# Interface edits in a nanobody against a bacterial response regulatory domain

Target sequence: METSPKSILIIDDEEAIVLLLTTIFGLYGYTSHSCTQPLHAFRMAEELKPDLIILDIAMPEKDGYEICVELKASPSTRNIPIIMLTALALNQDRRKGLEAGADGFVFKPFDPQVVMAEIGRLLS

Starting nanobody (VHH) sequence: EVQLVESGGGLVQPGGSLRLSCTTSTSLSSITLVGWYRQAPGKQRELVASILNNGRAKYADSMKGRFTISRDNARNTVFLEMNNLTTEDTAVYYCNAISLRGGARASNYWGQGTQVTVSS

Predicted complex (target, then binder):
């Protein structure tokens, strides 16, 4: 029986965050894909069917709350765990994420170990 | 603003070794991730190796076993030791630093690059 590496889709328009997360995920044995264009995020998630999604909230044209709602509404993607990256621990941001169906939160600036712990919790 | 200065490039024969240095203008301990990338003529930039502030390192598969990345916080320097070089290693090598300090967005810095040429 072969164990395939789990895959993570990173939805973040910020190149530095994508580079950092891609590096960290590779160190922990994950395969990663990135989407820097929020308008393409839903379709990319449907095509890739990743095991987990990292979703930035503050993006141009379409924010992470809107994308999270779409992903959780569709039968093809609703079961994929979503961790949202949020700039501040404001009650408004957390409440909006919970209402959109997010499965976890990581606050920026983040500690890489905190991100990996949240992923481990949701994929176990 | 963080400045990155690469050094240690040059001309080397196949089978030879080089040690690249990336010196940061600020404390290295405040930088989350430092990476070495390379770009050969007509090719896209590719990761060579990277190292987190906790010392964990990642290598591209093709460099595994030949290259070693390390950090020296006292000298604010990240090293790339390259062994058993071949002509396919000829490229400009760039240092990249990512810092998560200072708010919601990451700061991303690139050096100017140092040329490595492997030729007999």
């Amino acid at each position: 029986m072969e164990t395939s590496p789990k895959s993570i889709l990173i939805i973040d328009d910020e190149e530095a965050i994508v580079l950092l997360l891609t590096t960290i995920f590779g160190l922990y044995g994950y395969t990663s894909h990135s989407c820097t264009q929020p308008l393409h995020a839903f379709r990319m998630a449907e095509e890739l069917k990743p095991d987990l999604i990292i979703l930035d909230i503050a993006m141009p044209e379409k924010d992470g709350y809107e994308i999270c709602v779409e992903l959780k509404a569709s039968p093809s993607t609703r079961n994929i765990p979503i961790i949202m990256l949020t700039a501040l621990a404001l009650n408004q941001d957390r409440r909006k994420g919970l209402e959109a169906g997010a499965d976890g939160f990581v606050f920026k600036p983040f500690d890489p170990q905190v991100v990996m712990a949240e992923i481990g919790r949701l994929l176990s | 603003e963080v400045q990155l200065v690469e050094s240690g490039g040059g001309l080397v024969q196949p089978g030879g070794s080089l040690r690249l240095s990336c010196t940061t203008s600020t404390s290295l301990s405040s930088i989350t991730l430092v990476g070495w990338y390379r770009q050969a003529p007509g090719k896209q930039r590719e990761l060579v190796a990277s190292i987190l502030n906790n010392g964990r390192a990642k290598y591209a598969d093709s460099m595994k076993g030949r290259f070693t990345i390390s950090r020296d916080n006292a000298r604010n320097t990240v090293f790339l030791e390259m062994n058993n070089l071949t002509t396919e290693d000829t490229a400009v090598y760039y240092c990249n630093a990512i810092s998560l300090r200072g708010g919601a967005r990451a700061s991303n810095y690139w050096g100017q690059g140092t040329q490595v040429t492997v030729s007999s």

The site on this response regulatory domain-containing protein combines a largely hydrophobic helical surface (Ala16, Ile17, Leu19, Leu20, Thr23, Ile24, Leu27, Tyr28) with an acidic loop (Asp13, Glu14) and the stretch from Lys108 to Pro112. Residues are numbered sequentially along each chain, without an antibody numbering scheme.

All structures are computer models, and the effects on binding are predicted from them rather than measured. Each mutant is built on and compared with the template, the best design up to that point.

## L100G

Binder Leu100, in CDR3, lies against target Leu20 and Phe110. The glycine mutant is expected to be a weaker binder and is discarded. No reliable pose emerges, possibly because removing the side chain leaves a gap and loosens the loop.

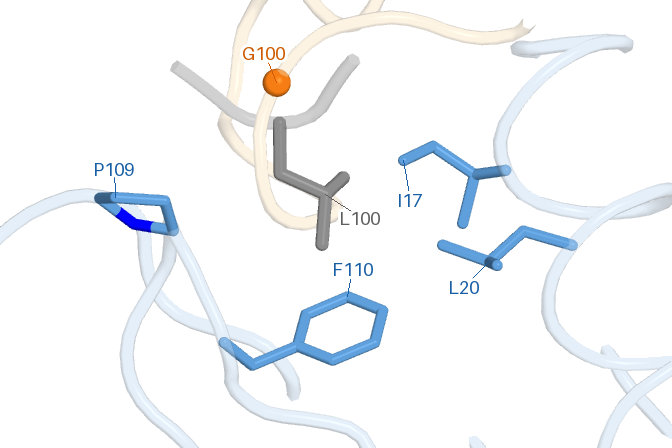
L100G beside target Ile17, Leu20, Pro109 and Phe110, with the old side chain in gray, the new one in orange and target residues in blue. The close-ups each come from a single predicted structure, whose polar contacts are dashed; a bond that most other predictions lack is treated as absent in the text.

## L100Q

The same leucine, touching target Leu20 and Phe110, becomes glutamine. This mutant is expected to be a stronger binder and becomes the template. Gln100 keeps both contacts, adds target Pro109 and hydrogen-bonds to the Phe110 backbone. Binder Ala104 gains target Lys108, while binder Asn108 leaves target Ala16. The likely advantage is an amide that satisfies a backbone polar group while the rest of the side chain still packs.

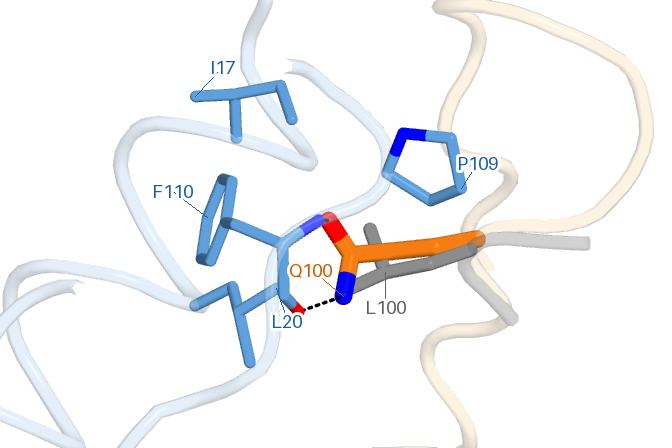
L100Q with target Ile17, Leu20, Pro109 and Phe110.

## A57M

Binder Ala57, in CDR2, only grazes target Leu27. Methionine leaves predicted binding about the same and is not kept. The longer side chain finds no additional contact, and binder Lys58 loses a hydrogen bond to the target Gly26 backbone.

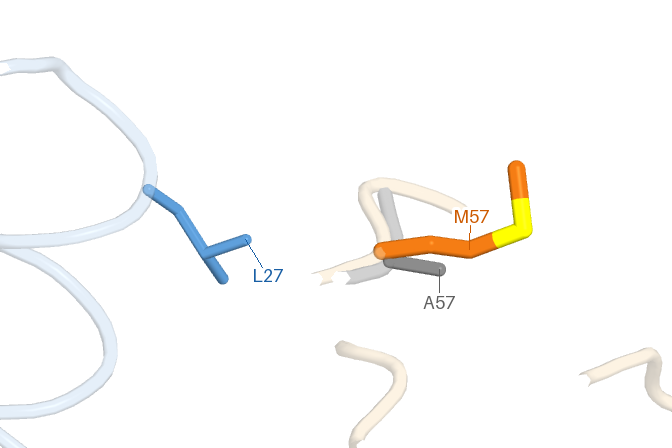
A57M beside target Leu27.

## I98W

Binder Ile98, in CDR3, rests on target Leu19 and Leu20. With tryptophan, the mutant is expected to bind much like the template, which stays. Trp98 adds target Ala16 and binder Leu52 gains target Tyr28, but binder Thr32 loses target Leu20 and Lys58 loses its Gly26 bond. These gains and losses may cancel.

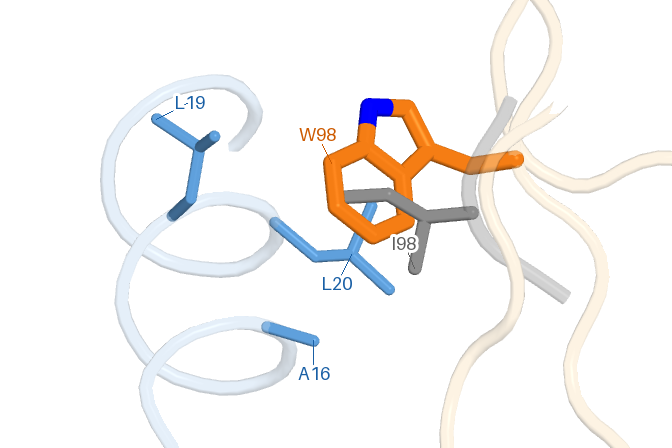
I98W with target Ala16, Leu19 and Leu20.

## R56L

Binder Arg56, in CDR2, leans on target Tyr28. Leucine is expected to make a stronger binder, and the edit is carried forward. Leu56 touches both Tyr28 and Leu27. A compact nonpolar side chain probably suits this patch better than an arginine with no salt-bridge partner.

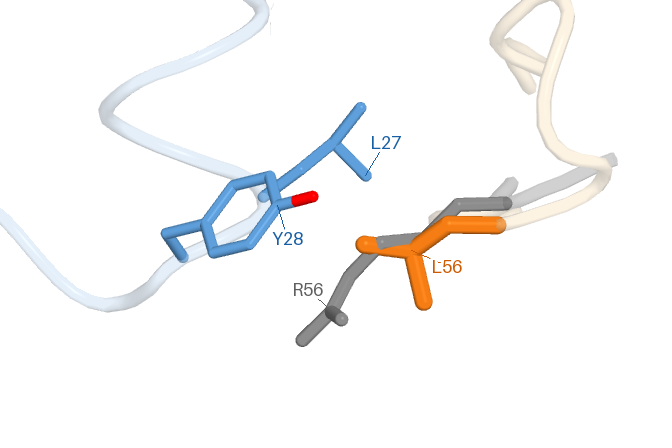
R56L with target Leu27 and Tyr28.

## K58I

Binder Lys58, also in CDR2, sits against target Leu27. A weaker binder is expected with isoleucine, so lysine remains. Ile58 still touches Leu27, while binder Ala104 loses target Lys108. The contacts give no clear explanation, although isoleucine cannot form the Gly26 hydrogen bond that lysine makes in some models.

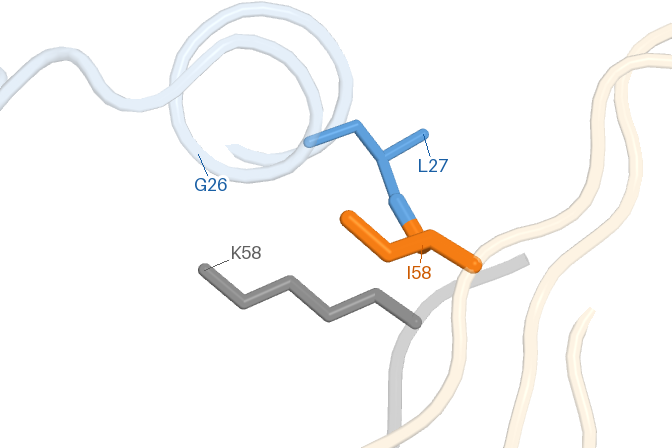
K58I near target Gly26 and Leu27.

## A57G

Binder Ala57, at the fringe of target Leu27, becomes glycine. Predicted binding hardly changes, and the template stands. Gly57 is similarly peripheral, and the loss of binder Ala104's contact with target Lys108 has no evident cost.

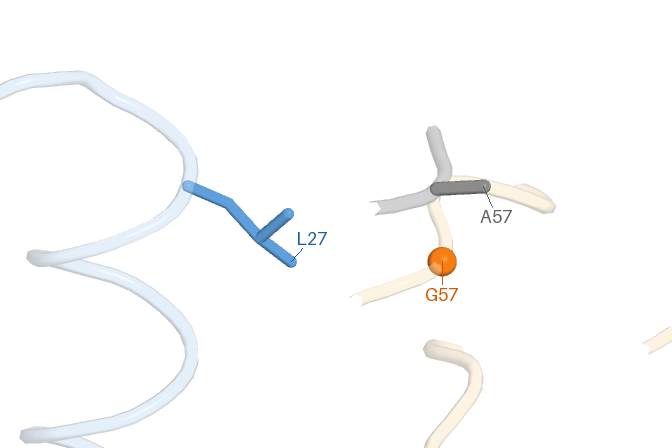
A57G beside target Leu27.

## Q100M+G103M

In CDR3, binder Gln100 contacts target Leu20, Pro109 and Phe110 and bonds to the Phe110 backbone, while binder Gly103 brushes Pro109. The double mutant is expected to be a weaker binder and is dropped. Met100 touches those residues plus target Ile17 and Lys108 but lacks the hydrogen bond, and Met103 still only brushes Pro109. Wider packing may not repay the lost bond, though the effects of the two edits cannot be separated.

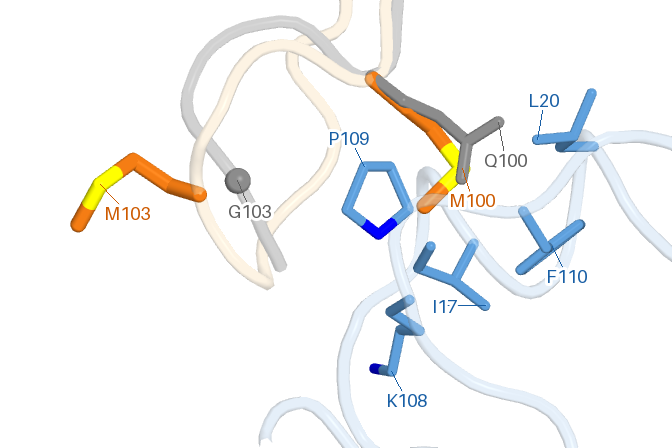
Q100M+G103M with target Ile17, Leu20, Lys108, Pro109 and Phe110.

## L52N+K58N

In CDR2, binder Leu52 nestles among target Ile24, Leu27 and Pro112, and binder Lys58 meets Leu27. With asparagine at both positions, the mutant is expected to be a far weaker binder and is rejected. Its placement on the target is uncertain. Short polar side chains plausibly cover this hydrophobic patch poorly, but either edit could be responsible.

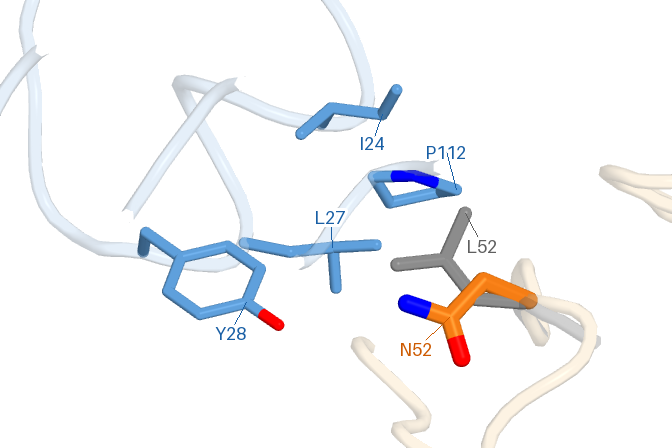
L52N, overlaid on the template's pose, with target Ile24, Leu27, Tyr28 and Pro112.

## A57M on the Leu56 template

Binder Ala57, still just skimming target Leu27, is again replaced by methionine. No appreciable change in binding is expected, and alanine stays. Met57 remains marginal, and binder Ala104 loses target Lys108. Side-chain size seems to matter little here.

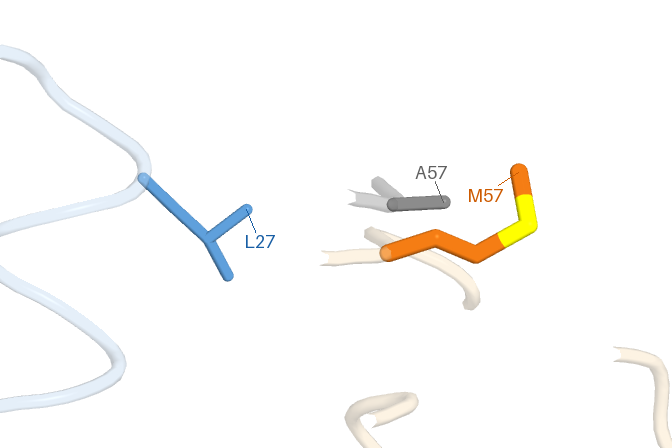
A57M next to target Leu27.

## I98V+G102I

In CDR3, binder Ile98 contacts target Leu19 and Leu20, whereas binder Gly102 has no consistent partner. The pair of edits is expected to give a stronger binder, and both enter the template. Val98 touches target Ala16 and Leu19, and Ile102 settles on Pro109. Binder Asn53 gains a hydrogen bond to target Asp111, binder Arg105 moves its salt bridge from target Glu14 to Asp13, and binder Ala104 leaves target Lys108. New nonpolar packing and a slight reseating of the loops may both help, but neither edit is tested alone.

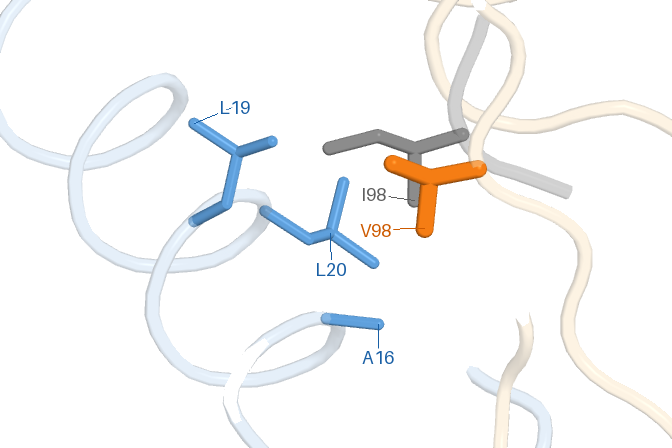
I98V with target Ala16, Leu19 and Leu20.

## Q100L

Binder Gln100 now touches target Ile17, Leu20, Pro109 and Phe110, with its backbone bond to Phe110 intact. Restoring leucine is expected to produce a far weaker binder, so glutamine is retained. Leu100 loses that bond and the Ile17 contact. Binder Asn53 and Asn54 lose hydrogen bonds to target Asp111 and Tyr28, and Val98 leaves Ala16, although Arg105 regains its Glu14 salt bridge. These scattered losses suggest that glutamine helps position the whole interface.

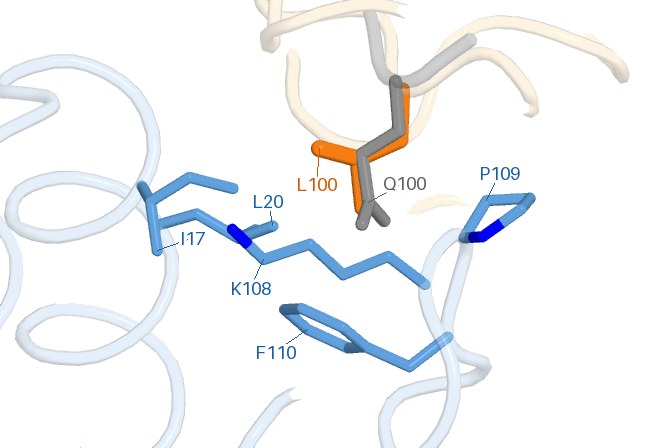
Q100L with target Ile17, Leu20, Lys108, Pro109 and Phe110.

## T32V

Binder Thr32, in CDR1, contacts target Leu20 and Pro112. The valine mutant is expected to be a comparable binder and is not adopted. Val32 has nearly the same shape and keeps both contacts, suggesting that the threonine hydroxyl contributes little.

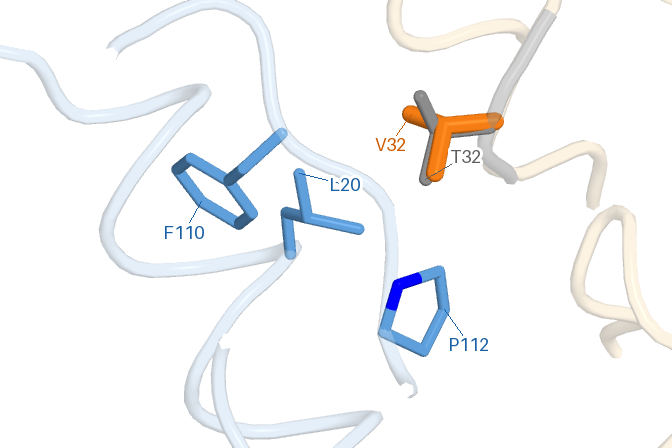
T32V with target Leu20, Phe110 and Pro112.

## N96D

Binder Asn96, at the base of CDR3, makes only glancing contact with target Leu19. Aspartate has little effect on predicted binding, and the template is unchanged. Asp96 is just as marginal, so its charge probably lies outside the packed interface.

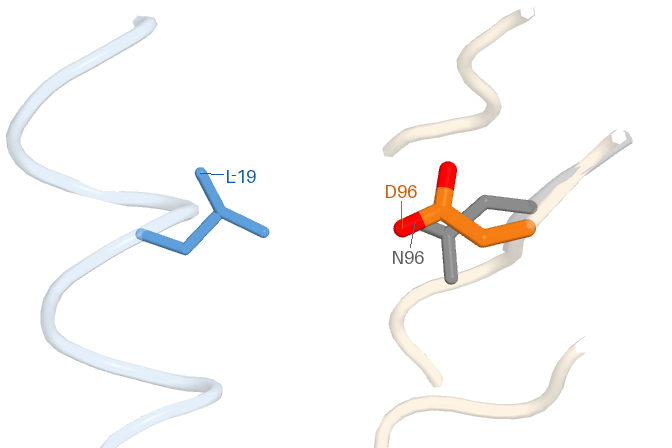
N96D beside target Leu19.

## T32S

Binder Thr32, against target Leu20 and Pro112, becomes serine. A stronger binder is expected, and this mutant takes over as the template. Ser32 keeps Leu20 but gives up Pro112, while neighboring binder Leu33 gains target Leu19. Since valine is neutral here, removing the side-chain branch may be what lets CDR1 settle against the helix.

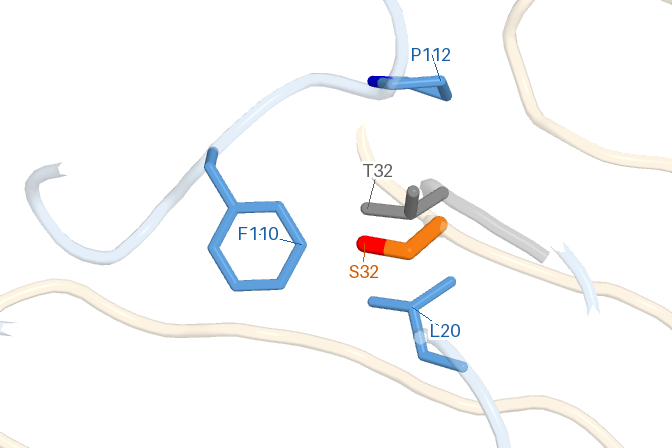
T32S with target Leu20, Phe110 and Pro112.

## K58I+Q100W

Binder Lys58 contacts target Leu27, and binder Gln100 touches target Ile17, Leu20, Pro109 and Phe110 while bonding to the Phe110 backbone. This mutant is expected to be a far weaker binder and is set aside. It yields no dependable pose. Tryptophan may be too bulky to substitute for glutamine, but K58I is unfavorable alone on an earlier template and may share the blame.

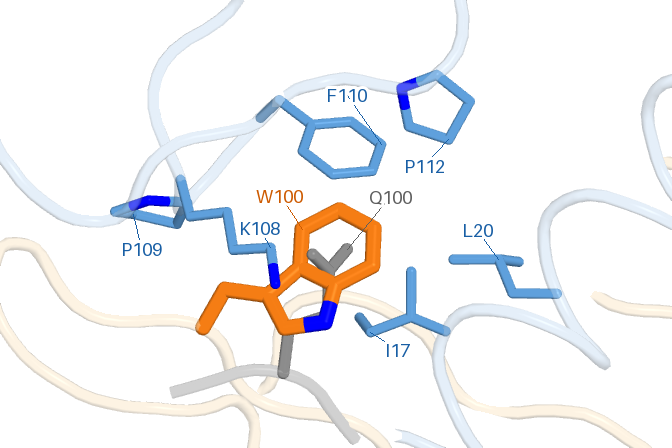
Q100W with target Ile17, Leu20, Lys108, Pro109, Phe110 and Pro112.

## Final design and site preferences

The best design carries T32S+R56L+I98V+L100Q+G102I. It has a confidently modelled interface and is expected to be a far stronger binder than the starting nanobody.

Final sequence: EVQLVESGGGLVQPGGSLRLSCTTSTSLSSISLVGWYRQAPGKQRELVASILNNGLAKYADSMKGRFTISRDNARNTVFLEMNNLTTEDTAVYYCNAVSQRIGARASNYWGQGTQVTVSS

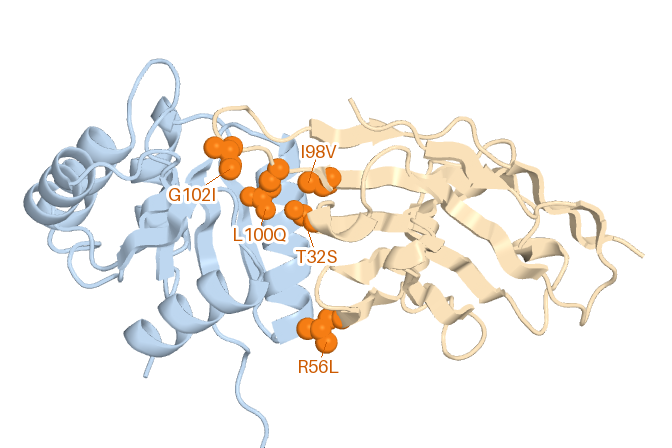
The final complex, with the target in pale blue, the binder in pale orange and side chains that differ from the start as orange spheres.

The predictions favor nonpolar cover over the target's helical surface. Binder Leu33 lies on target Leu19, Leu20 and Thr23, Leu52 on Ile24, Leu27 and Pro112, and Leu56 on Tyr28. A small serine is preferred at binder position 32. Val98 on target Ala16 and Ile102 on Pro109 are favored as a pair.

The clearest preference is for glutamine at binder position 100, which combines packing around target Leu20 with a hydrogen bond to the Phe110 backbone. Further polar contacts join binder Asn53 to target Asp111, Asn54 to Tyr28, Arg105 to Asp13 and the Ala106 backbone to Glu14, though none of these binder residues is edited.

The predictions argue against glycine or purely hydrophobic side chains at binder position 100, isoleucine in place of Lys58, and asparagines at 52 and 58 together. Extra bulk at 98 and the edits tried at 57 and 96 bring no predicted gain.